Engineer: The target is the transcription elongation factor GreA/GreB C-terminal domain-containing protein from Falsihalocynthiibacter arcticus.

Target sequence: MALRVSIILLYRRCRFFSGKFVVAFGAEVDVMAEDDTRRTFRIVGEDEADPAHGLIAPYSPLGDALLSAELGSIVEWRKPAGTVDLVIVAIRFP

Starting minibinder: NKLKKFKKEFYAIIDSFEKRMKSINPELVKKVKKLAKSATPESIDKIIDALEKQLKSLKNKKSKKARREKLLIRNLIVRMETQYARLINILNQ

Here is the predicted structure of the unmutated complex.
């Protein structure tokens, strides 16, 4: 149990804060693309941003798409090469 | 009153899934809707099981239609897991 957060445990913690499982500033978010690739991002302040290590700014294309999105929702990541659809499959508040 | 609100949202989620999946896999829609007639933890668990089984069968499919189906299945699985947690919390009140 120690370090993996189940969806039930995350739900209880998020309900305590927001009443919903939504992405907020400081959240760590797992997403899955249509090709089954899974990636982890964390929304951090602009001065802390490091896209190469998954630390993204709130106003970046990806940060904007993720902020306030609900667990399970499909969001669009608008990359220069095109748009990628992502499902939010986990939200953590480390 | 919490249970009534839960059921309204639960069925809205199922209806949204039906609209998106109907043209792709109507048999999966039929199965999910049948299981969803009861909004119980057991029903939700069975829905998740059926979705995971279908997802596994699509593992190696690369067509545009199959990739879209997988995305929609993952969307519903996560939403059903959230609904399961909400329902357990309501029932334990």
């Amino acid at each position: 149990m120690a370090l993996r957060v189940s969806i039930i445990l995350l739900y209880r913690r998020c309900r305590f804060f927001s009443g919903k499982f939504v992405v907020a500033f400081g959240a760590e978010v797992d997403v899955m693309a249509e090709d089954d690739t899974r990636r982890t991002f964390r929304i951090v302040g602009e001065d802390e941003a490091d896209p190469a290590h998954g630390l993204i700014a709130p106003y970046s294309p990806l940060g904007d798409a993720l902020l306030s999105a609900e667990l399970g929702s499909i969001v669009e990541w608008r990359k220069p090469a095109g748009t990628v659809d992502l499902v939010i499959v986990a939200i953590r508040f480390p | 009153n919490k249970l009534k609100k839960f059921k309204k949202e639960f069925y809205a989620i199922i209806d949204s899934f039906e609209k998106r999946m109907k043209s792709i896999n109507p048999e999966l829609v039929k199965k999910v809707k049948k299981l969803a007639k009861s909004a119980t933890p057991e029903s939700i668990d069975k829905i998740i099981d059926a979705l995971e089984k279908q997802l596994k069968s699509l593992k190696n499919k690369k067509s545009k239609k199959a990739r879209r189906e997988k995305l929609l299945i993952r969307n519903l699985i996560v939403r059903m897991e959230t609904q399961y947690a909400r329902l357990i919390n309501i029932l334990n009140q």

Analyst: All structures and binding outcomes here come from computation rather than measurement.

Engineer: True or false: compared with the starting design, L71K in the binder changes predicted binding very little.

Analyst: False; predicted binding deteriorates sharply. The binder's Leu71, on helix 4, rests against the target's Glu34, Ile74, Asp85 and Val87. With lysine, no reliable bound arrangement emerges. Despite the nearby acids, a charge probably suits the greasy Ile74 and Val87 poorly.

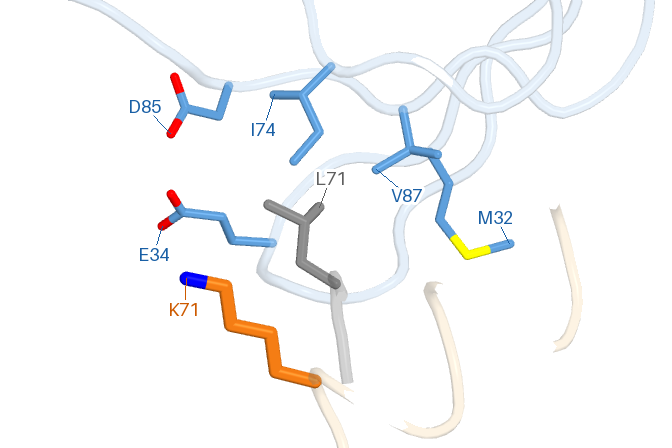
L71K, with the old side chain gray, the new one orange, and target residues Met32, Glu34, Ile74, Asp85 and Val87 blue. These views use one predicted model apiece and draw its polar contacts as dashes; the text goes by what most predictions agree on, which may be fewer bonds.

Engineer: I only have budget for candidates predicted to improve binding. Does N89S qualify?

Analyst: It doesn't; predicted binding is about flat. Asn89, late in helix 4, only grazes the target's Arg15, and serine makes no lasting contact, so little seems to be at stake.

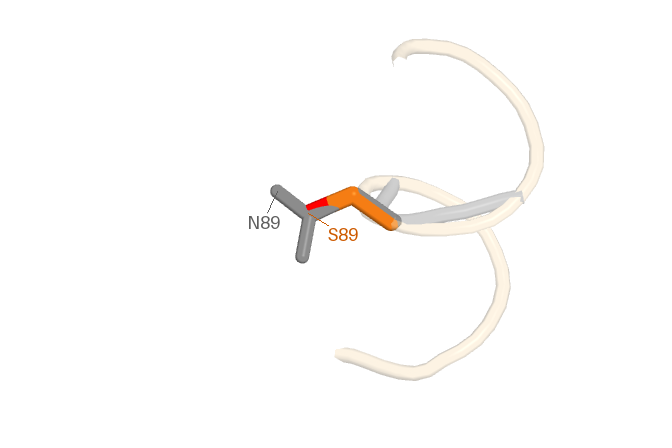
N89S, with no target residue close enough to draw.

Engineer: Is predicted binding gained or reduced with V78I?

Analyst: Neither; it's essentially unchanged. Valine and isoleucine at this helix 4 position both meet the target's Leu71, Gly72 and Val89. The binder shifts, apparently accommodating the extra carbon without benefit.

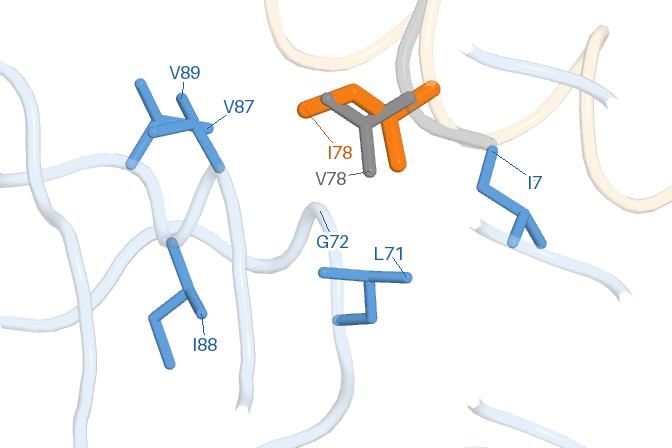
V78I near the target's Leu71, Gly72 and Val89.

Engineer: Tell me whether A85V tends to improve or spoil predicted binding.

Analyst: It tends to improve predicted binding. On helix 4, Ala85 touches the target's Tyr11, whereas valine meets Phe17. The binder's Arg79 also gains a salt bridge to the target's Glu70 and contact with Gly72. The larger nonpolar side chain may help directly or by resettling the helix. This becomes the best design so far.

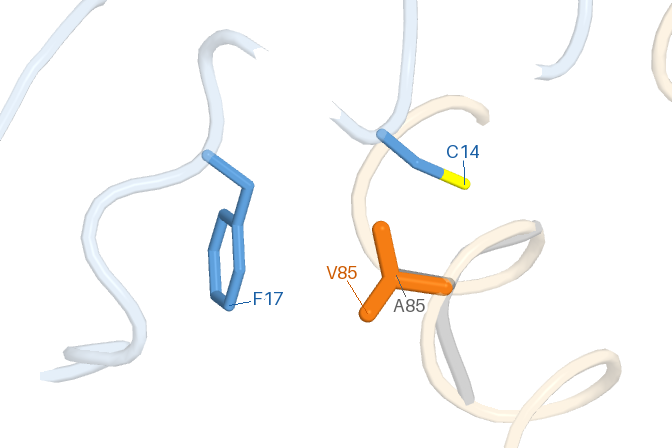
A85V with the target's Cys14 and Phe17.

Engineer: What happens to predicted affinity when I88K is introduced?

Analyst: Predicted affinity falls. Neither residue at this helix 4 position keeps contact with the target. Elsewhere, the binder's Asp49 gains a salt bridge to the target's Arg4, and the binder's Val85 reaches Ile8, so the contacts don't explain the decline.

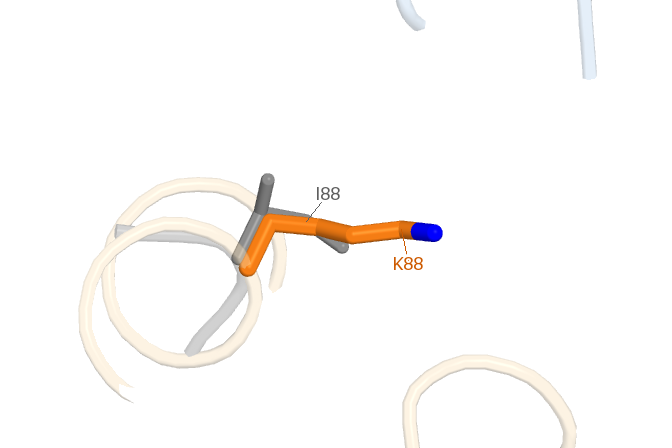
I88K, with no target residue within drawing range.

Engineer: True or false: compared with the best design so far, L72I changes predicted binding very little.

Analyst: False; predicted binding deteriorates badly. Leu72 on helix 4 only brushes the target's Ile74, yet isoleucine leaves no dependable model of the complex. Branching next to the backbone might disturb the helix or the binder's own packing.

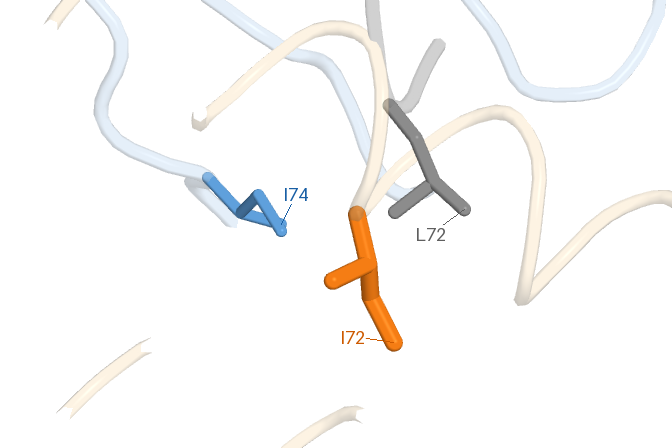
L72I beside the target's Ile74.

Engineer: With my budget limited to predicted improvements, does I48V qualify?

Analyst: It doesn't; predicted binding goes down. Ile48 on helix 3 lies against the target's Arg13, while the shorter valine meets Arg4. The salt bridge from the binder's Arg79 to the target's Glu70 also disappears. Removing a carbon may alter how the helices sit.

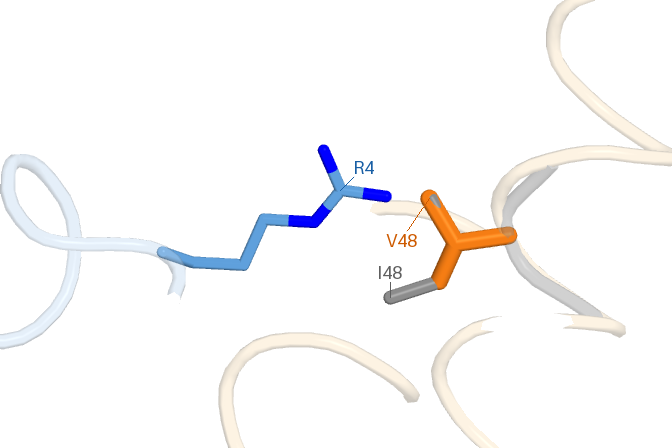
I48V with the target's Arg4.

Engineer: Is binding predicted to be gained or reduced with N75Q?

Analyst: Gained, in the prediction. Asn75 on helix 4 hydrogen-bonds to the backbone of the target's Gly72 and touches Ile74. Glutamine keeps both and reaches Val87, so its length plausibly improves the fit along these strands, even though the binder's Arg79 lets go of Glu70 and Gly72. The best design so far now carries A85V/N75Q.

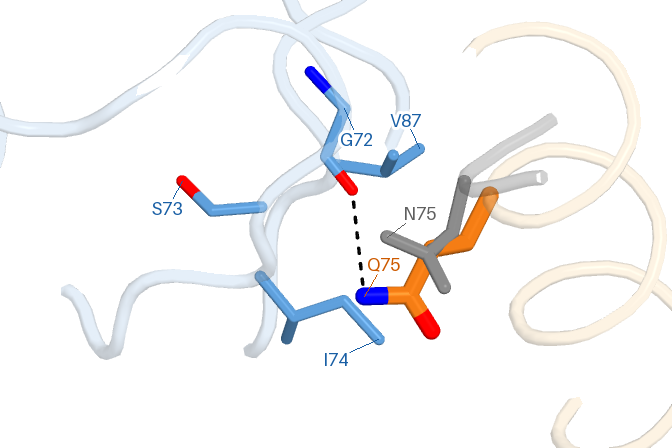
N75Q with the target's Gly72, Ser73, Ile74 and Val87.

Engineer: Does K70Q tend to improve or spoil modelled binding?

Analyst: It tends to spoil modelled binding. Lys70 on helix 4 leans against the target's Asp36 and forms a salt bridge with it. Neutral glutamine merely skims Glu34 and Asp36, suggesting that this acidic patch favors a positive partner.

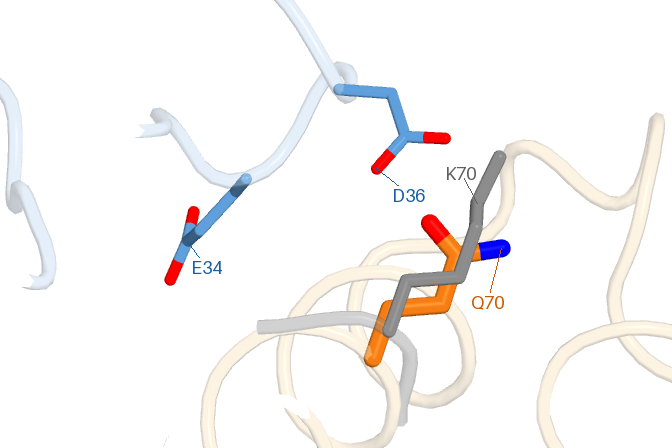
K70Q near the target's Glu34 and Asp36.

Engineer: What happens to predicted affinity with R74K/V78I/Y84H?

Analyst: Predicted affinity falls steeply. All three sit on helix 4. Lysine retains Arg74's contact with the target's Met32 and its salt bridge to Asp36. Ile78 keeps the target's Leu71 and Gly72 but loses Val89, and His84 gives up tyrosine's contact with Ile7. The binder moves, and its Lys70 fits less closely against Asp36. V78I alone was neutral in an earlier design, but the blame here can't be assigned.

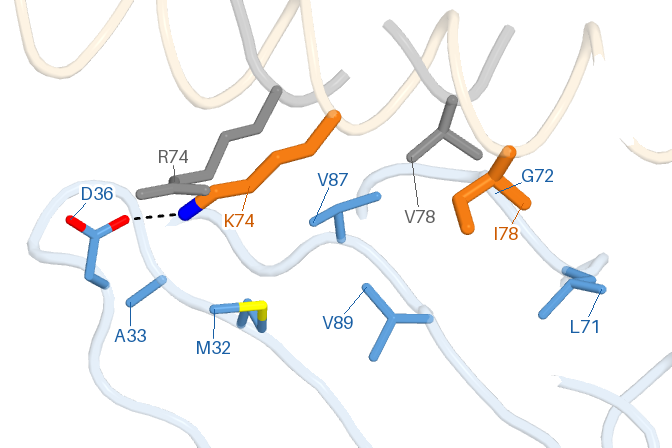
V78I and R74K with target residues including Met32, Asp36, Leu71, Gly72 and Val89.

Engineer: True or false: compared with the best design so far, V78L changes predicted binding very little.

Analyst: False; predicted binding deteriorates greatly. Leucine meets the same target residues as valine: Leu71, Gly72 and Val89. However, the binder shifts and its Lys70 loosens against Asp36, despite new contacts with the target's Met1, Ile7 and Val87. Since isoleucine alone was tolerated, this site may prefer branching near the backbone.

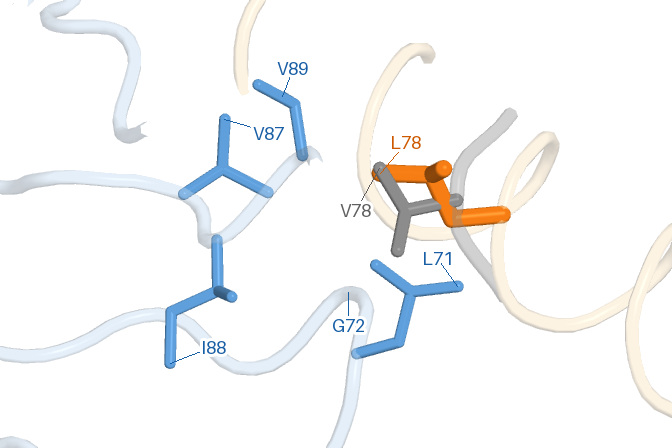
V78L against the target's Leu71, Gly72 and Val89.

Engineer: I can only fund predicted gains in binding. Does L71V qualify?

Analyst: It doesn't; predicted binding goes far down. Valine keeps the target's Glu34 and Ile74 but loses leucine's contact with Val87, which the binder's Arg74 now touches. As the binder shifts, its Arg68 loses a salt bridge to Glu34 and its Lys70 eases away from Asp36. Being nonpolar seems insufficient without leucine's reach.

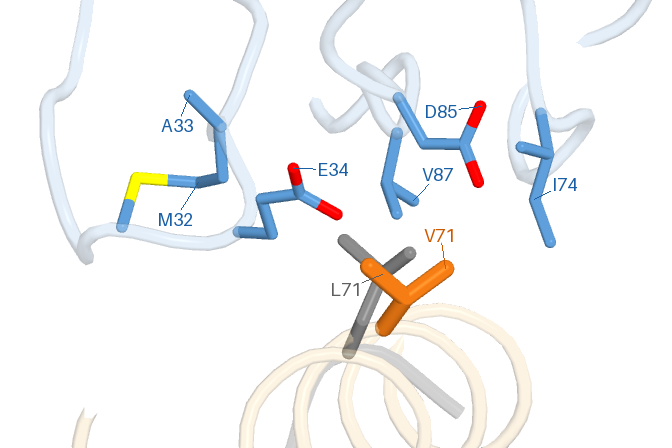
L71V with target residues including Glu34, Ile74 and Val87.

Engineer: Is computed binding gained or reduced with R74F?

Analyst: Computed binding is greatly reduced. Phenylalanine keeps arginine's contact with the target's Met32 and adds Val87, but cannot form the salt bridge to Asp36. The binder repositions, and its Thr82 leaves the target's Phe21. Extra nonpolar contact apparently cannot replace what arginine supplies.

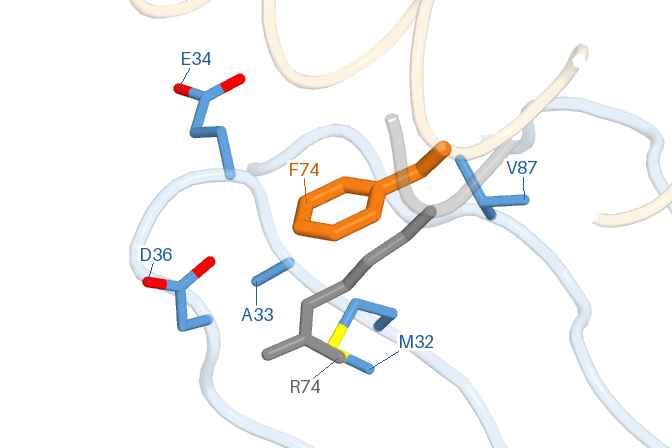
R74F near the target's Met32, Asp36 and Val87.

Engineer: Tell me whether K7L/T82V/N89P tends to improve or spoil predicted binding.

Analyst: It tends to improve predicted binding. Position 7 on helix 1 and position 89 make no sustained target contact before or after. On helix 4, Thr82 touches the target's Phe21, and valine adds the target's Leu71. Replacing a hydroxyl with a methyl plausibly suits those nonpolar loop residues, though no substitution can be credited alone. All three join the best design so far.

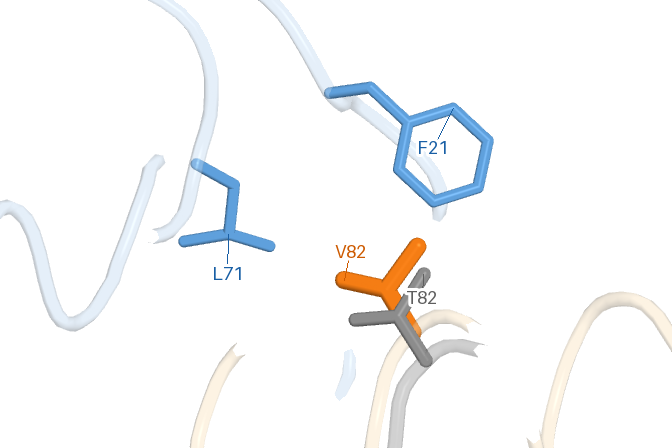
T82V with the target's Phe21 and Leu71.

Engineer: What happens to predicted affinity when V82L is introduced?

Analyst: Predicted affinity falls. Leucine still meets the target's Phe21 but loses valine's contact with the target's Leu71. The compact valine probably fits better between them.

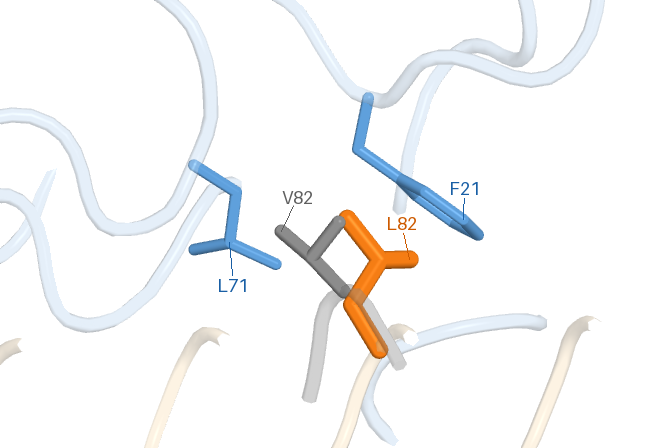
V82L beside the target's Phe21 and Leu71.

Engineer: True or false: compared with the best design so far, P41E/E52Y/L71F changes predicted binding very little.

Analyst: False; predicted binding deteriorates. Positions 41 and 52 on helix 3 stay clear of the target. Phe71 keeps leucine's partners and adds the target's Ala33, Asp85 and Leu86. The binder's Arg79 regains Glu70 and its Val85 meets Phe21, but its Arg67 leaves Glu34 and its Lys70 loosens against Asp36. The ring may crowd that acidic patch, although the other substitutions could be responsible.

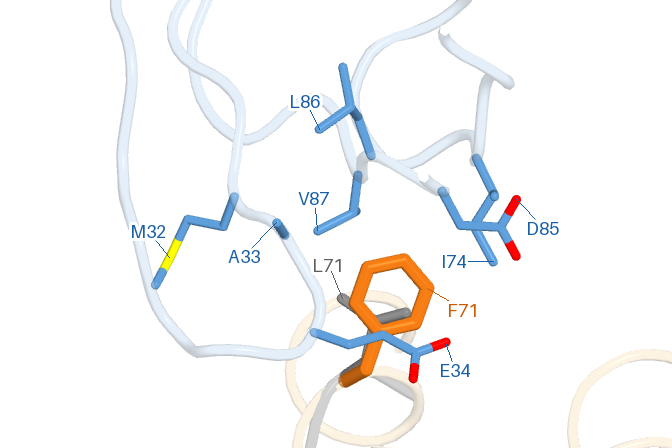
L71F with target residues including Ala33, Glu34, Ile74, Asp85, Leu86 and Val87.

Engineer: My budget still covers only predicted improvements. Does D49S/L72E/R74Y qualify?

Analyst: It doesn't; predicted binding drops a long way. Position 49 on helix 3 has no stable target contact either way, and Glu72 loses leucine's light touch on the target's Ile74. Tyr74 keeps Met32 and adds Val87, but trades the Asp36 salt bridge for a hydrogen bond. The binder shifts, picking up the target's Leu3 and Arg4. Losing arginine's charge may contribute, as with R74F, but this candidate can't isolate that.

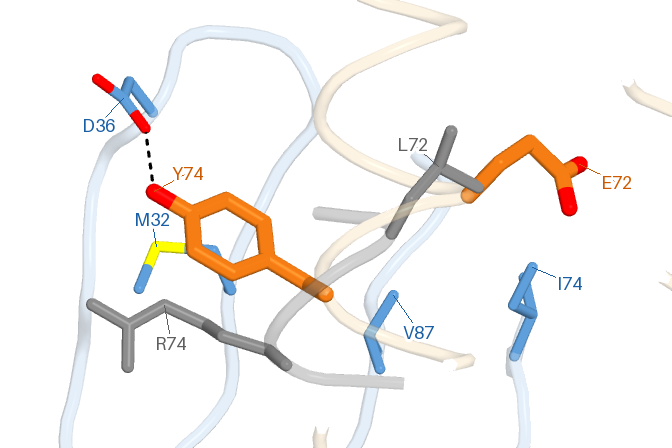
R74Y and L72E with the target's Met32, Asp36, Ile74 and Val87.

Engineer: Is predicted binding gained or reduced with S16D/K56E/R86N?

Analyst: Neither; it's about the same. Positions 16 and 56, on helices 1 and 3, don't engage the target. Arg86 on helix 4 rests against the target's Phe21, while asparagine only grazes Phe16, Gly19 and Phe21. That contact may be dispensable, unless the substitutions offset each other. They aren't carried forward.

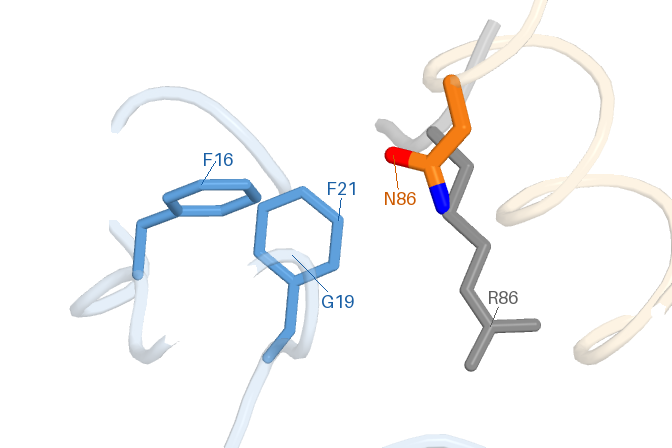
R86N near the target's Phe16, Gly19 and Phe21.

Engineer: Which design is best overall?

Analyst: The one carrying K7L/N75Q/T82V/A85V/N89P. It is predicted to bind far better than the start, with a confidently modelled interface.

Final sequence: NKLKKFLKEFYAIIDSFEKRMKSINPELVKKVKKLAKSATPESIDKIIDALEKQLKSLKNKKSKKARREKLLIRQLIVRMEVQYVRLIPILNQ

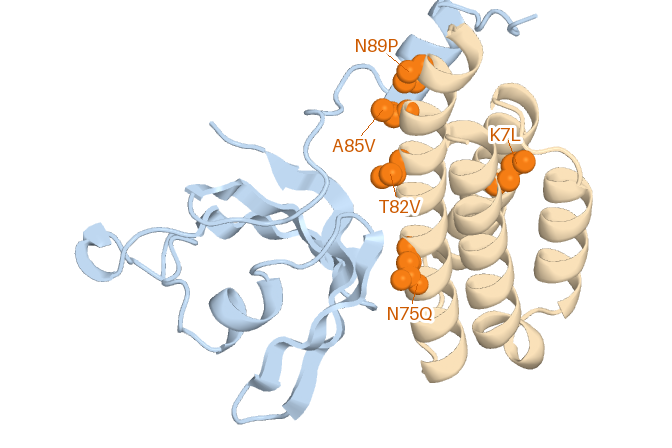
The final complex, with the target pale blue, the binder pale orange and side chains that differ from the start as orange spheres.

Engineer: What does this target want from a binder?

Analyst: The predictions favor an interface carried by helix 4, with positive side chains facing the target's acids: Arg67 against Glu34, Arg68 pairing with Glu34 and Asp85, and Lys70 and Arg74 pairing with Asp36. Positions 67 and 68 were never varied, so their role rests on contacts alone.

Alongside these, they favor leucine at binder position 71 against the target's Ile74 and Val87, and glutamine at 75 bonding to the Gly72 backbone. Valine or isoleucine suits 78, against the target's Leu71, Gly72 and Val89, while valine suits 82, by the target's Phe21 and Leu71. Valine also beats alanine at 85, though it holds no steady contact in the final model.

They argue against removing the charge at binder positions 70 or 74, charging or shortening 71, and putting leucine at 78 or 82. The binder's Ile48, Leu72 and Ile88 are best kept despite little final contact with the target, and extra contacts are no guarantee of better predicted binding.